# Designing a minibinder against the toxin RelE

A tryptophan sits among arginines and alanines on a helix of the target, the bacterial addiction module toxin RelE. Its broad ring and the nearby methyl groups offer nonpolar surface, while the arginines add long, flexible arms tipped with positive charge.

The target sequence is: MSDLVEVCVGKTFRVFMTKGVAKRFDKTDAKERARCRAWMMRFAEDGHELLDDTKLKNEGHFSTGDKAGTKVAVWAFKAWQLRVYGGVVPGNIFVCTEIDDSKKQNSADRDLLKAAAKKLAPYL

The starting binder, a helical protein of 71 residues, is: MTFLSDLAEFIEEVMEEARRKGLEDAYRRLKALLEELEEIERNGYKASDFAAVFDIFEELERLNEEIERSQ

A model of the two together, with the target as the first chain:
Amino acid sequence: MSDLVEVCVGKTFRVFMTKGVAKRFDKTDAKERARCRAWMMRFAEDGHELLDDTKLKNEGHFSTGDKAGTKVAVWAFKAWQLRVYGGVVPGNIFVCTEIDDSKKQNSADRDLLKAAAKKLAPYL
Amino acid sequence: MTFLSDLAEFIEEVMEEARRKGLEDAYRRLKALLEELEEIERNGYKASDFAAVFDIFEELERLNEEIERSQ
């Protein structure tokens, strides 16, 4: 079972991280953390409409790993080399479930996207 | 709020870069941003502070780009 850490609350969404993501996020560089948090705050306040793909990108739909074949959209918050992956779950909640703090290319790691989707299952 | 502490740390890093490059006007502007942020933190961050904090972030981003491009 995952415990969630609240990151920010806005007019539209609440944003959380799993404890594992939060622990790694806290060890990233301050400028990456600051920019990534700014995008999360914008998302919480106004949703994705004011964030272009360089800030928040829909990476596609991935299986949650259940028998029904449920798929969920996985999104990435982006700040320089930092990627924080997660998705929207019922109740206008965004849960960050994976993090890549050493990303060296623009394309997302599909294994991380699949893992992010699987970790969203408990909150659907 | 950890965003305010992350933001303060970022401002201080950019201030150090401005100081190293002798960019005194940029340094002064960054110091003013940090003082404004510290005042918000002393008063306890509230939802009504969102716009002000985001304005600080956006100005910081602009100044950082200016400093990074400087000789």

That tryptophan is target W39. At the start, the binder's first helix sets D6, E9 and F10 against the target stretch from A30 to R37, with binder F3 joining in from the preceding loop. Its third helix lays F50, F54, F57 and E61 along the target from R35 to E45. Every structure and outcome here reflects how a structure prediction model sees the interface, and none is a laboratory measurement. Each candidate is made from the running best and compared with it.

1. The swap F10Y adds a hydroxyl to a ring in binder helix 1 that rests against target K31, A34 and W80. The candidate scores above the starting design and becomes the running best. Tyrosine keeps the same packing partners, so these do not explain the gain. A ring with a polar tip may simply suit a patch bordered by charged side chains.

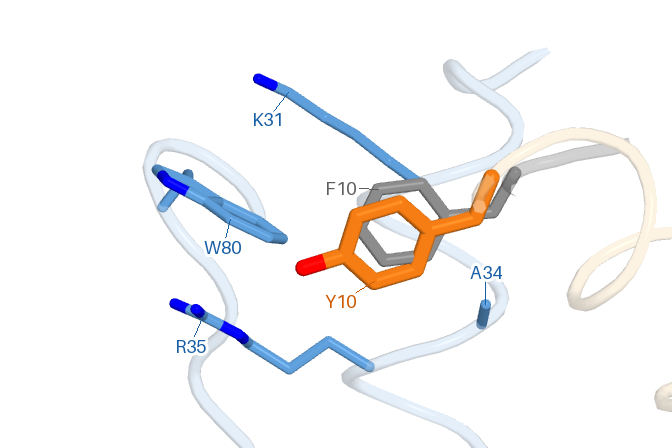
Binder swap F10Y is shown with the old side chain in gray, the new one in orange, and target K31, A34, R35 and W80 in blue. The close-ups each come from a single predicted structure, whose polar contacts are dashed; some don't hold up in repeat predictions, and the text doesn't count them.

2. In binder helix 3, F54M replaces a ring lying against target A38 and R42 with a flexible thioether chain. The swap is computed to be favorable and joins Y10 in the running best. The methionine meets target M41 instead, and its unbranched chain may adapt to this surface more easily than a rigid ring.

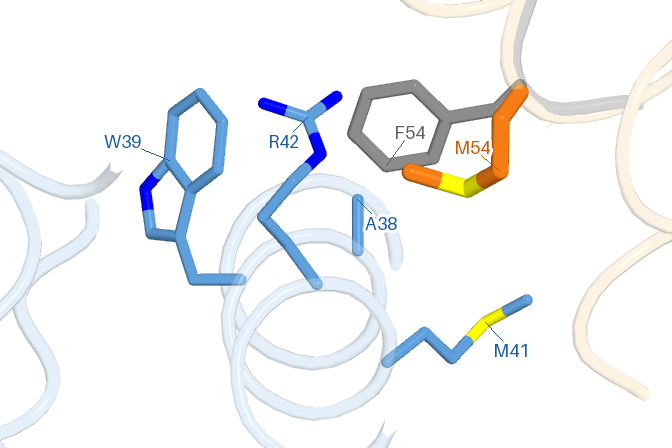
Binder swap F54M appears beside target A38, W39, M41 and R42.

3. Binder D6, in helix 1, touches target R33 and A34 and forms a salt bridge with R33. D6Q lengthens the side chain and removes its charge. This candidate scores far below the running best. Glutamine lies against target R33 and R37 and hydrogen bonds to R37, while binder F3 loses target A34 and binder Y10 loses target W80. A neutral amide seems a poor substitute for a short acid near these arginines.

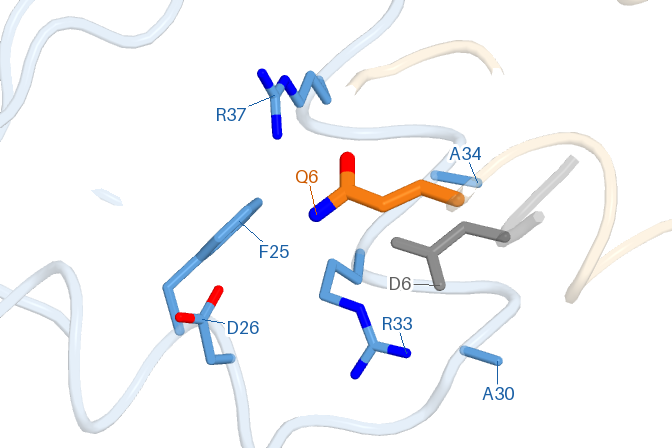
Target D26, R33, A34 and R37 are among the residues drawn around D6Q.

4. F57V shrinks a residue of binder helix 3 that contacts target R35, A38 and W39. The swap is expected to hurt, so F57 stays. Valine still reaches A38 and W39 but falls short of R35. Binder M54 picks up target R42 and binder E61 picks up W39, apparently without making up for the missing ring.

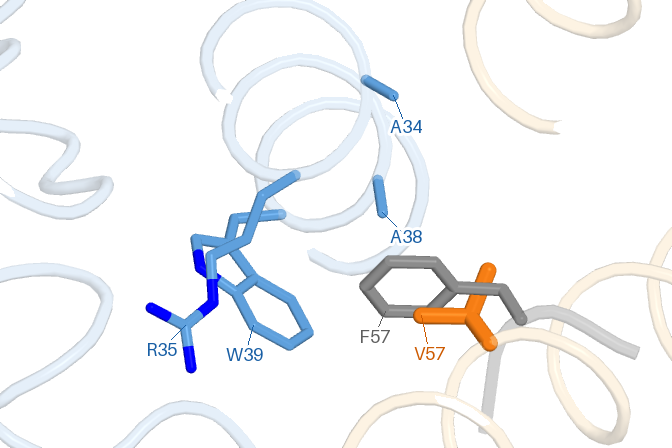
Binder swap F57V is shown with target A34, R35, A38 and W39.

5. This candidate combines F3I, E13D and E61K. Binder F3 lies over target A34, R37, A38 and M41. E13 in helix 1 pairs with target K31 near the like-charged target D29, and E61 in helix 3 pairs with target R35. The combination scores far below the running best, and the model cannot place the binder with confidence. Lysine facing R35 could be repulsive, but no single swap can be blamed.

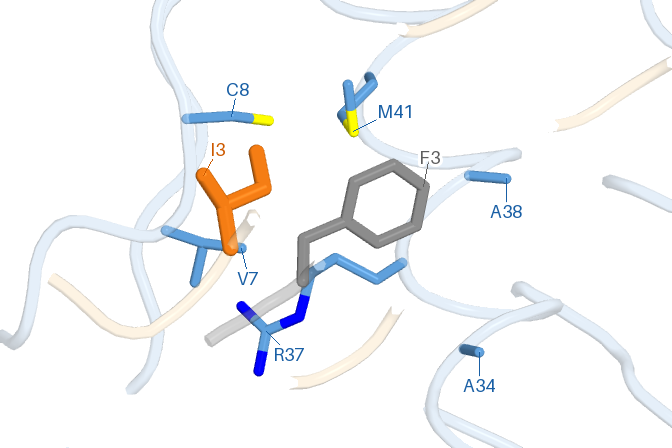
F3I is shown near target V7, C8, A34, R37, A38 and M41.

6. D6W puts a bulky indole in place of the binder aspartate that touches target A34 and pairs with target R33. It is computed to be strongly unfavorable and is dropped. No reliable arrangement of the complex emerges, so the likely causes, crowding and lost charge, are inferred from chemistry alone.

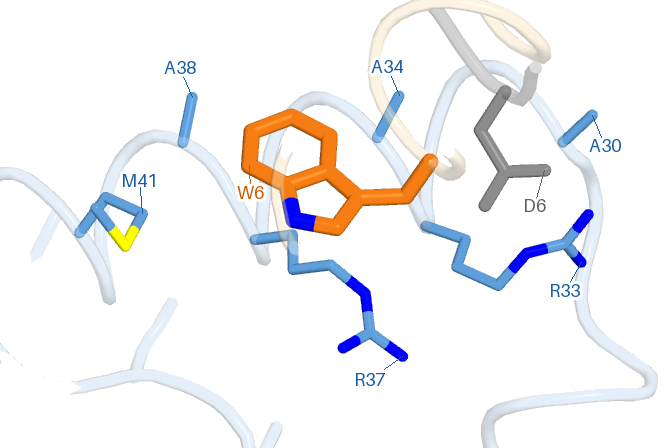
The view of D6W includes target A30, R33, A34 and R37.

7. In the running best, binder Y10 lies against target K31, A34 and W80 and also hydrogen bonds to target R35. Y10G removes this side chain altogether. The result scores far lower. Glycine only grazes target A30 and K31, and new contacts elsewhere, including a hydrogen bond from binder N64 to K31, do not compensate. Lost packing is the probable cause, and glycine may also loosen helix 1.

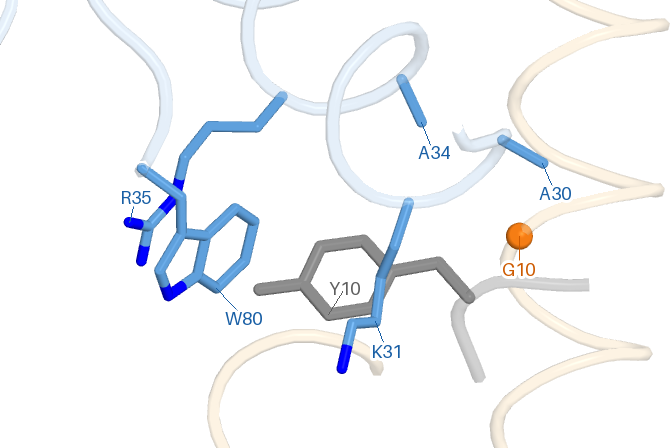
Binder swap Y10G appears with target A30, K31, A34, R35 and W80.

8. F3D trades the binder's loop phenylalanine, which covers target A34, R37, A38 and M41, for a small acid. The candidate scores about level with the running best and is not adopted. A backbone hydrogen bond with R37 replaces the ring's packing, and the salt bridge to target R33 passes from binder D6 to binder E9. Despite its broad contact, the ring appears dispensable.

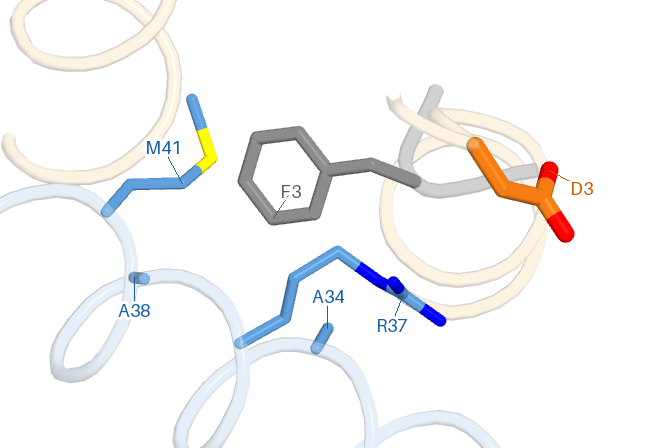
Target A34, R37, A38 and M41 are drawn around binder swap F3D.

9. D6E adds a methylene to the binder acid that sits against target R33 and A34, keeping its charge. The swap is expected to hurt badly and is discarded. Glutamate forms salt bridges with target R33 and R37, but it also comes close to the negative target D26. That repulsion may outweigh the added pairing, suggesting that reach matters here as well as charge.

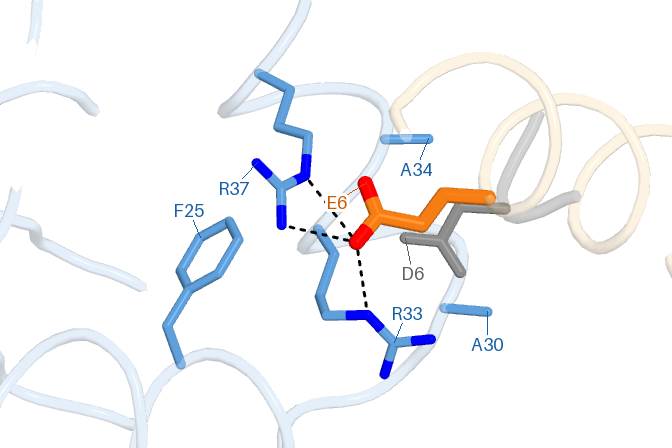
Binder swap D6E is shown with target F25, A30, R33, A34 and R37.

10. F57D places a carboxylate where the binder's ring meets target R35, A38 and W39. It scores far below the running best, and the binder's placement becomes uncertain. Although an arginine is close, a short acid probably cannot replace the nonpolar cover over A38 and W39, and stripping water from its charge would be costly.

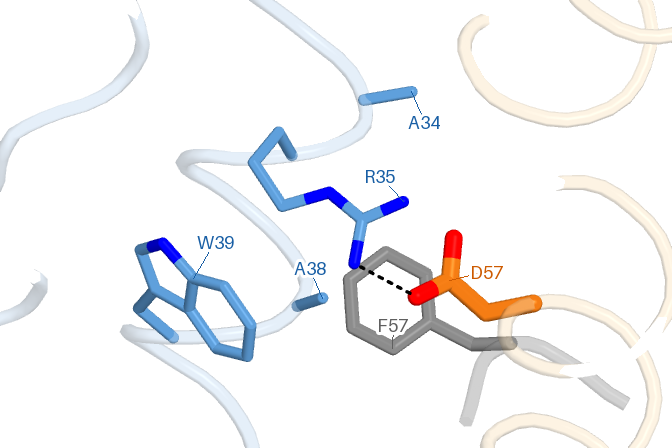
F57D appears alongside target A34, R35, A38 and W39.

11. F57I offers a branched hydrocarbon in place of the same binder ring over target R35, A38 and W39. This is computed to be strongly unfavorable, and F57 remains. Isoleucine retains only A38, which binder F3 no longer touches. Taken with valine and aspartate, it suggests that the site prefers a broad aromatic face and that hydrophobicity alone is insufficient.

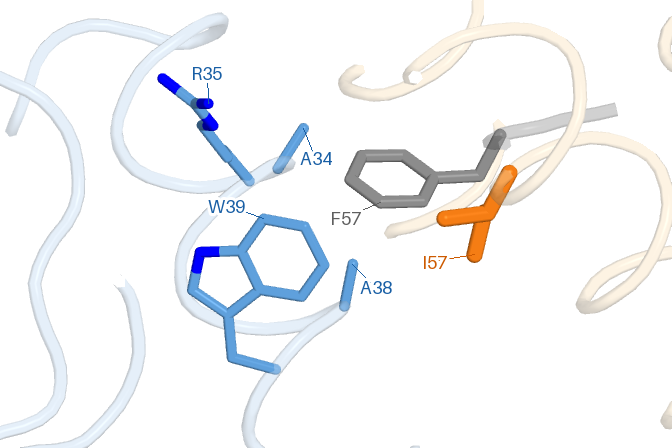
Target A34, R35, A38 and W39 are shown around binder swap F57I.

12. D6S exchanges the binder carboxylate beside target R33 and A34 for a small hydroxyl. The candidate falls far below the running best. Serine still touches A34 and hydrogen bonds to R33, which gains a salt bridge from binder E9. Since glutamine, tryptophan and glutamate also fare poorly, position 6 seems to need short reach and negative charge together.

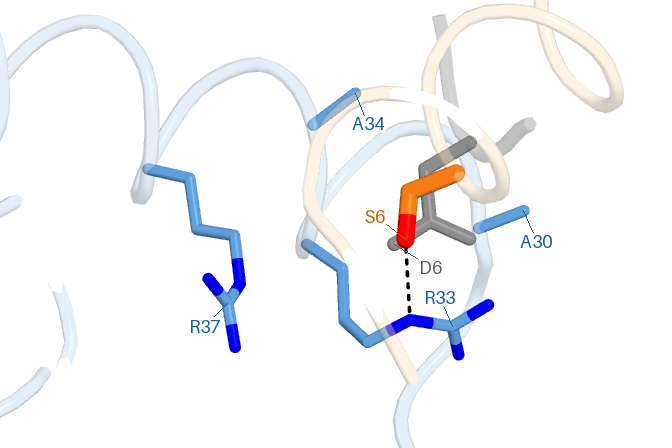
Binder swap D6S is drawn with target A30, R33, A34 and R37.

13. Binder L7, in helix 1, makes only glancing contact with target A34, and L7Y enlarges it. The swap is expected to hurt greatly and is left behind. Tyrosine reaches target A34, A38 and M41 and hydrogen bonds to the backbone of A38. Meanwhile binder F3 loses A34 and A38, and binder Y10 loses target W80. The new ring may win its contacts by displacing its neighbors.

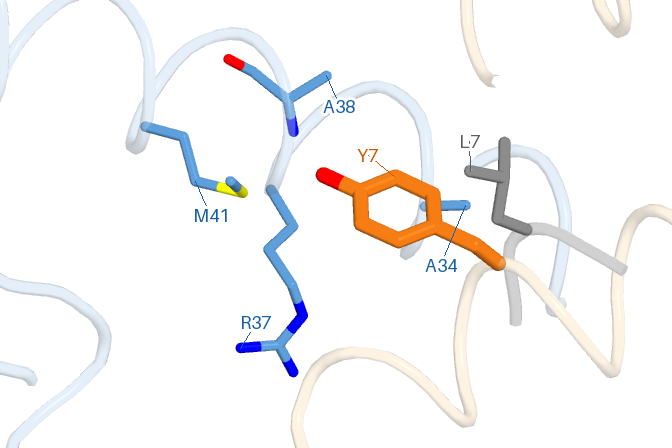
L7Y is shown beside target A34, R37, A38 and M41.

14. F3M puts a flexible nonpolar chain where the binder's loop ring touches target A34, R37, A38 and M41. The computed outcome is essentially unchanged, and the running best stands. Methionine keeps all of these partners except A34, which may be enough to stand in for the ring. Binder Y10 also parts from target W80, so losing that contact is not always costly.

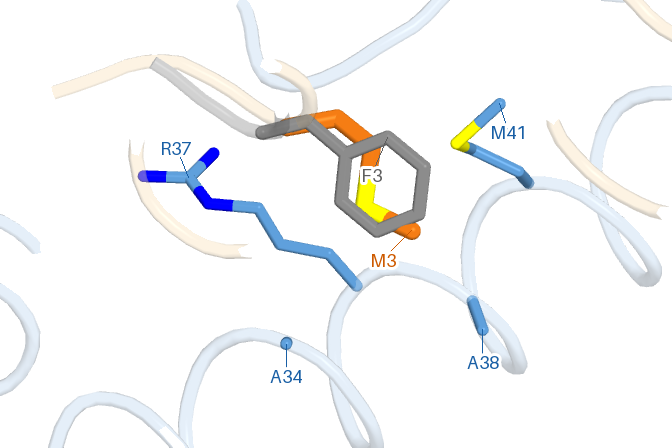
Binder swap F3M appears with target A34, R37, A38 and M41.

15. F3V replaces that binder ring, spanning target A34, R37, A38 and M41, with a short branched side chain. It scores below the running best. Valine holds only R37 and M41, and binder Y10 again loses target W80. Size alone cannot explain this, since aspartate is tolerated. Valine may lack both the reach of methionine and the polar compensation available to aspartate.

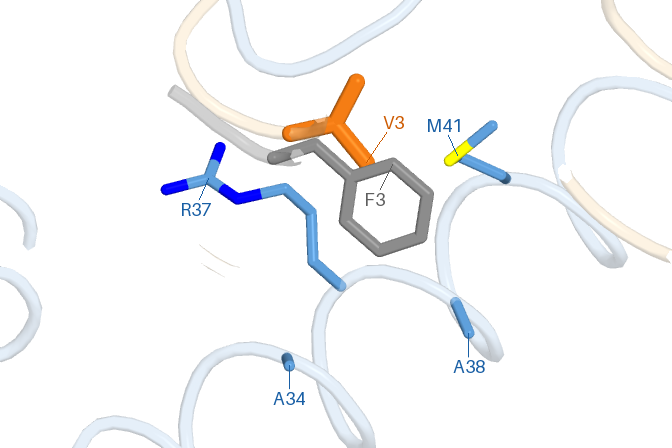
Target A34, R37, A38 and M41 accompany binder swap F3V.

16. E61Y substitutes a neutral aromatic residue for the glutamate of binder helix 3 that forms a salt bridge with target R35. The swap is computed to be highly unfavorable and is not kept. The model settles on no trustworthy binding position, leaving the lost charge pair as a plausible reason, perhaps along with the added bulk.

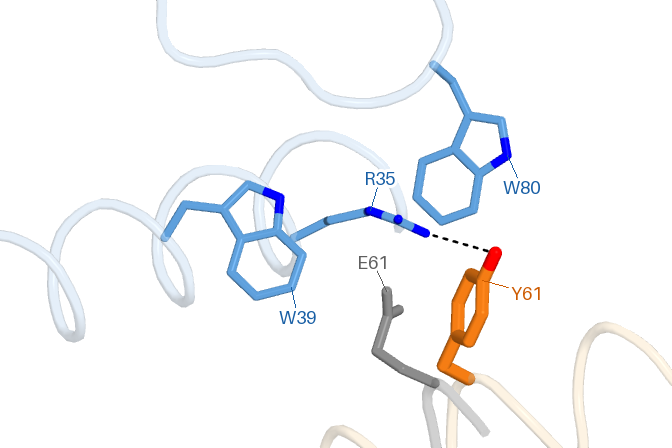
Binder swap E61Y is shown with target R35, W39 and W80.

17. F3H, F50I and E58P are made together. Binder F3 covers target A34, R37, A38 and M41, while in helix 3, F50 touches target M41 and E45 and E58 pairs with target R42. The candidate scores far below the running best. Histidine turns to target C8 and the backbone of V7, isoleucine keeps the partners of F50, and proline makes no lasting contact. Proline removes a salt bridge and may distort the helix, though its effect is not isolated.

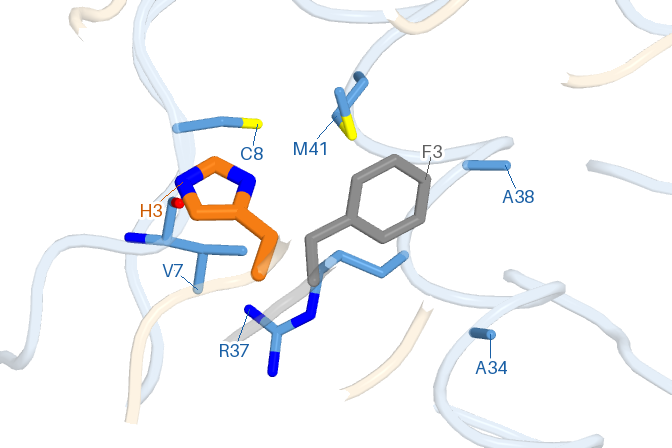
The view of F3H includes target V7, C8, R37 and M41.

18. This candidate combines binder swaps F3D, E41M and A47H. F3 lies over target A34, R37, A38 and M41, whereas E41 in helix 2 and A47 in helix 3 have no consistent target partner. The combination scores above the running best and replaces it. Binder D3 makes a backbone hydrogen bond with R37, binder H47 touches and hydrogen bonds to target E45, and the new methionine has no steady contact. Binder T2 and Y45 now meet target M41. Because F3D alone is neutral, the gain probably involves the other swaps. H47 has the visible contact, but its share cannot be separated from that of E41M.

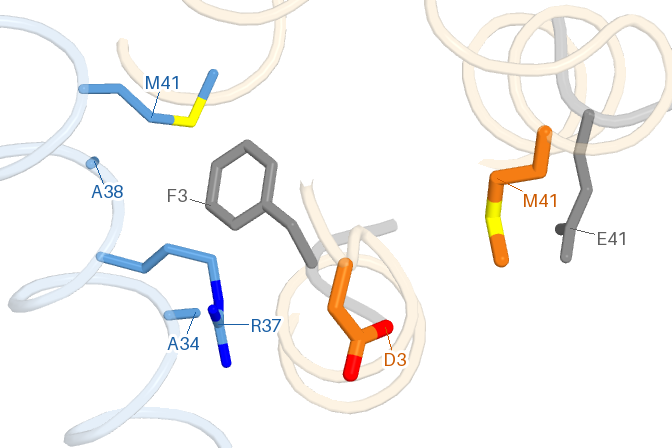
Binder swaps F3D and E41M are shown with target A34, R37, A38 and M41.

The best design overall is candidate 18, which carries F3D, F10Y, E41M, A47H and F54M. It scores far above the starting design, and its interface is predicted with confidence.

Its sequence is: MTDLSDLAEYIEEVMEEARRKGLEDAYRRLKALLEELEEIMRNGYKHSDFAAVMDIFEELERLNEEIERSQ

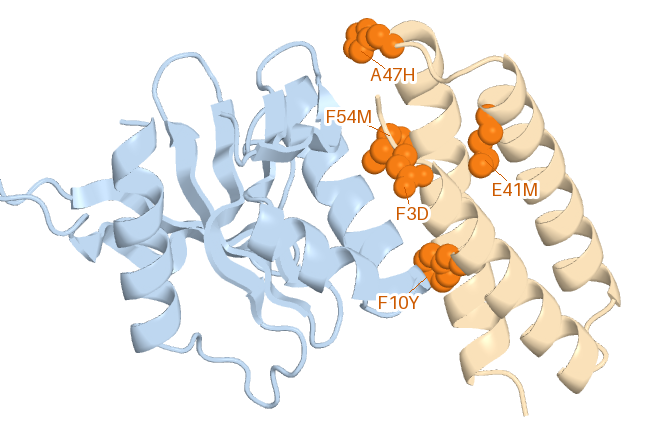
The final complex is shown with the target in pale blue, the binder in pale orange, and side chains that differ from the start as orange spheres.

Against RelE, the predictions favor aromatic anchors bordered by well-placed acids. On binder helix 1, position 6 calls for aspartate near target R33 and R37, and position 10 for a ring, preferably tyrosine, against target K31, A34 and W80. On helix 3, the preferred residues are phenylalanine at 57 over target R35, A38 and W39, glutamate at 61 beside R35, and flexible methionine at 54, which in the final model rests on target A38 and R42.

Around this core, binder F50 covers target M41, R42 and E45, and binder H47 also meets E45. Binder E9, E58 and E68 pair with target R33, R42 and K31, respectively. None of these supporting positions is tested alone. Binder position 3 is more forgiving, accepting phenylalanine, methionine or aspartate, although valine is unfavorable.

The predictions argue against lengthening or neutralizing binder D6, removing the rings at 10 and 57, and placing tyrosine at 7 or 61. As D6E and L7Y show, a side chain can gain contacts with this target while the design as a whole is predicted to get worse.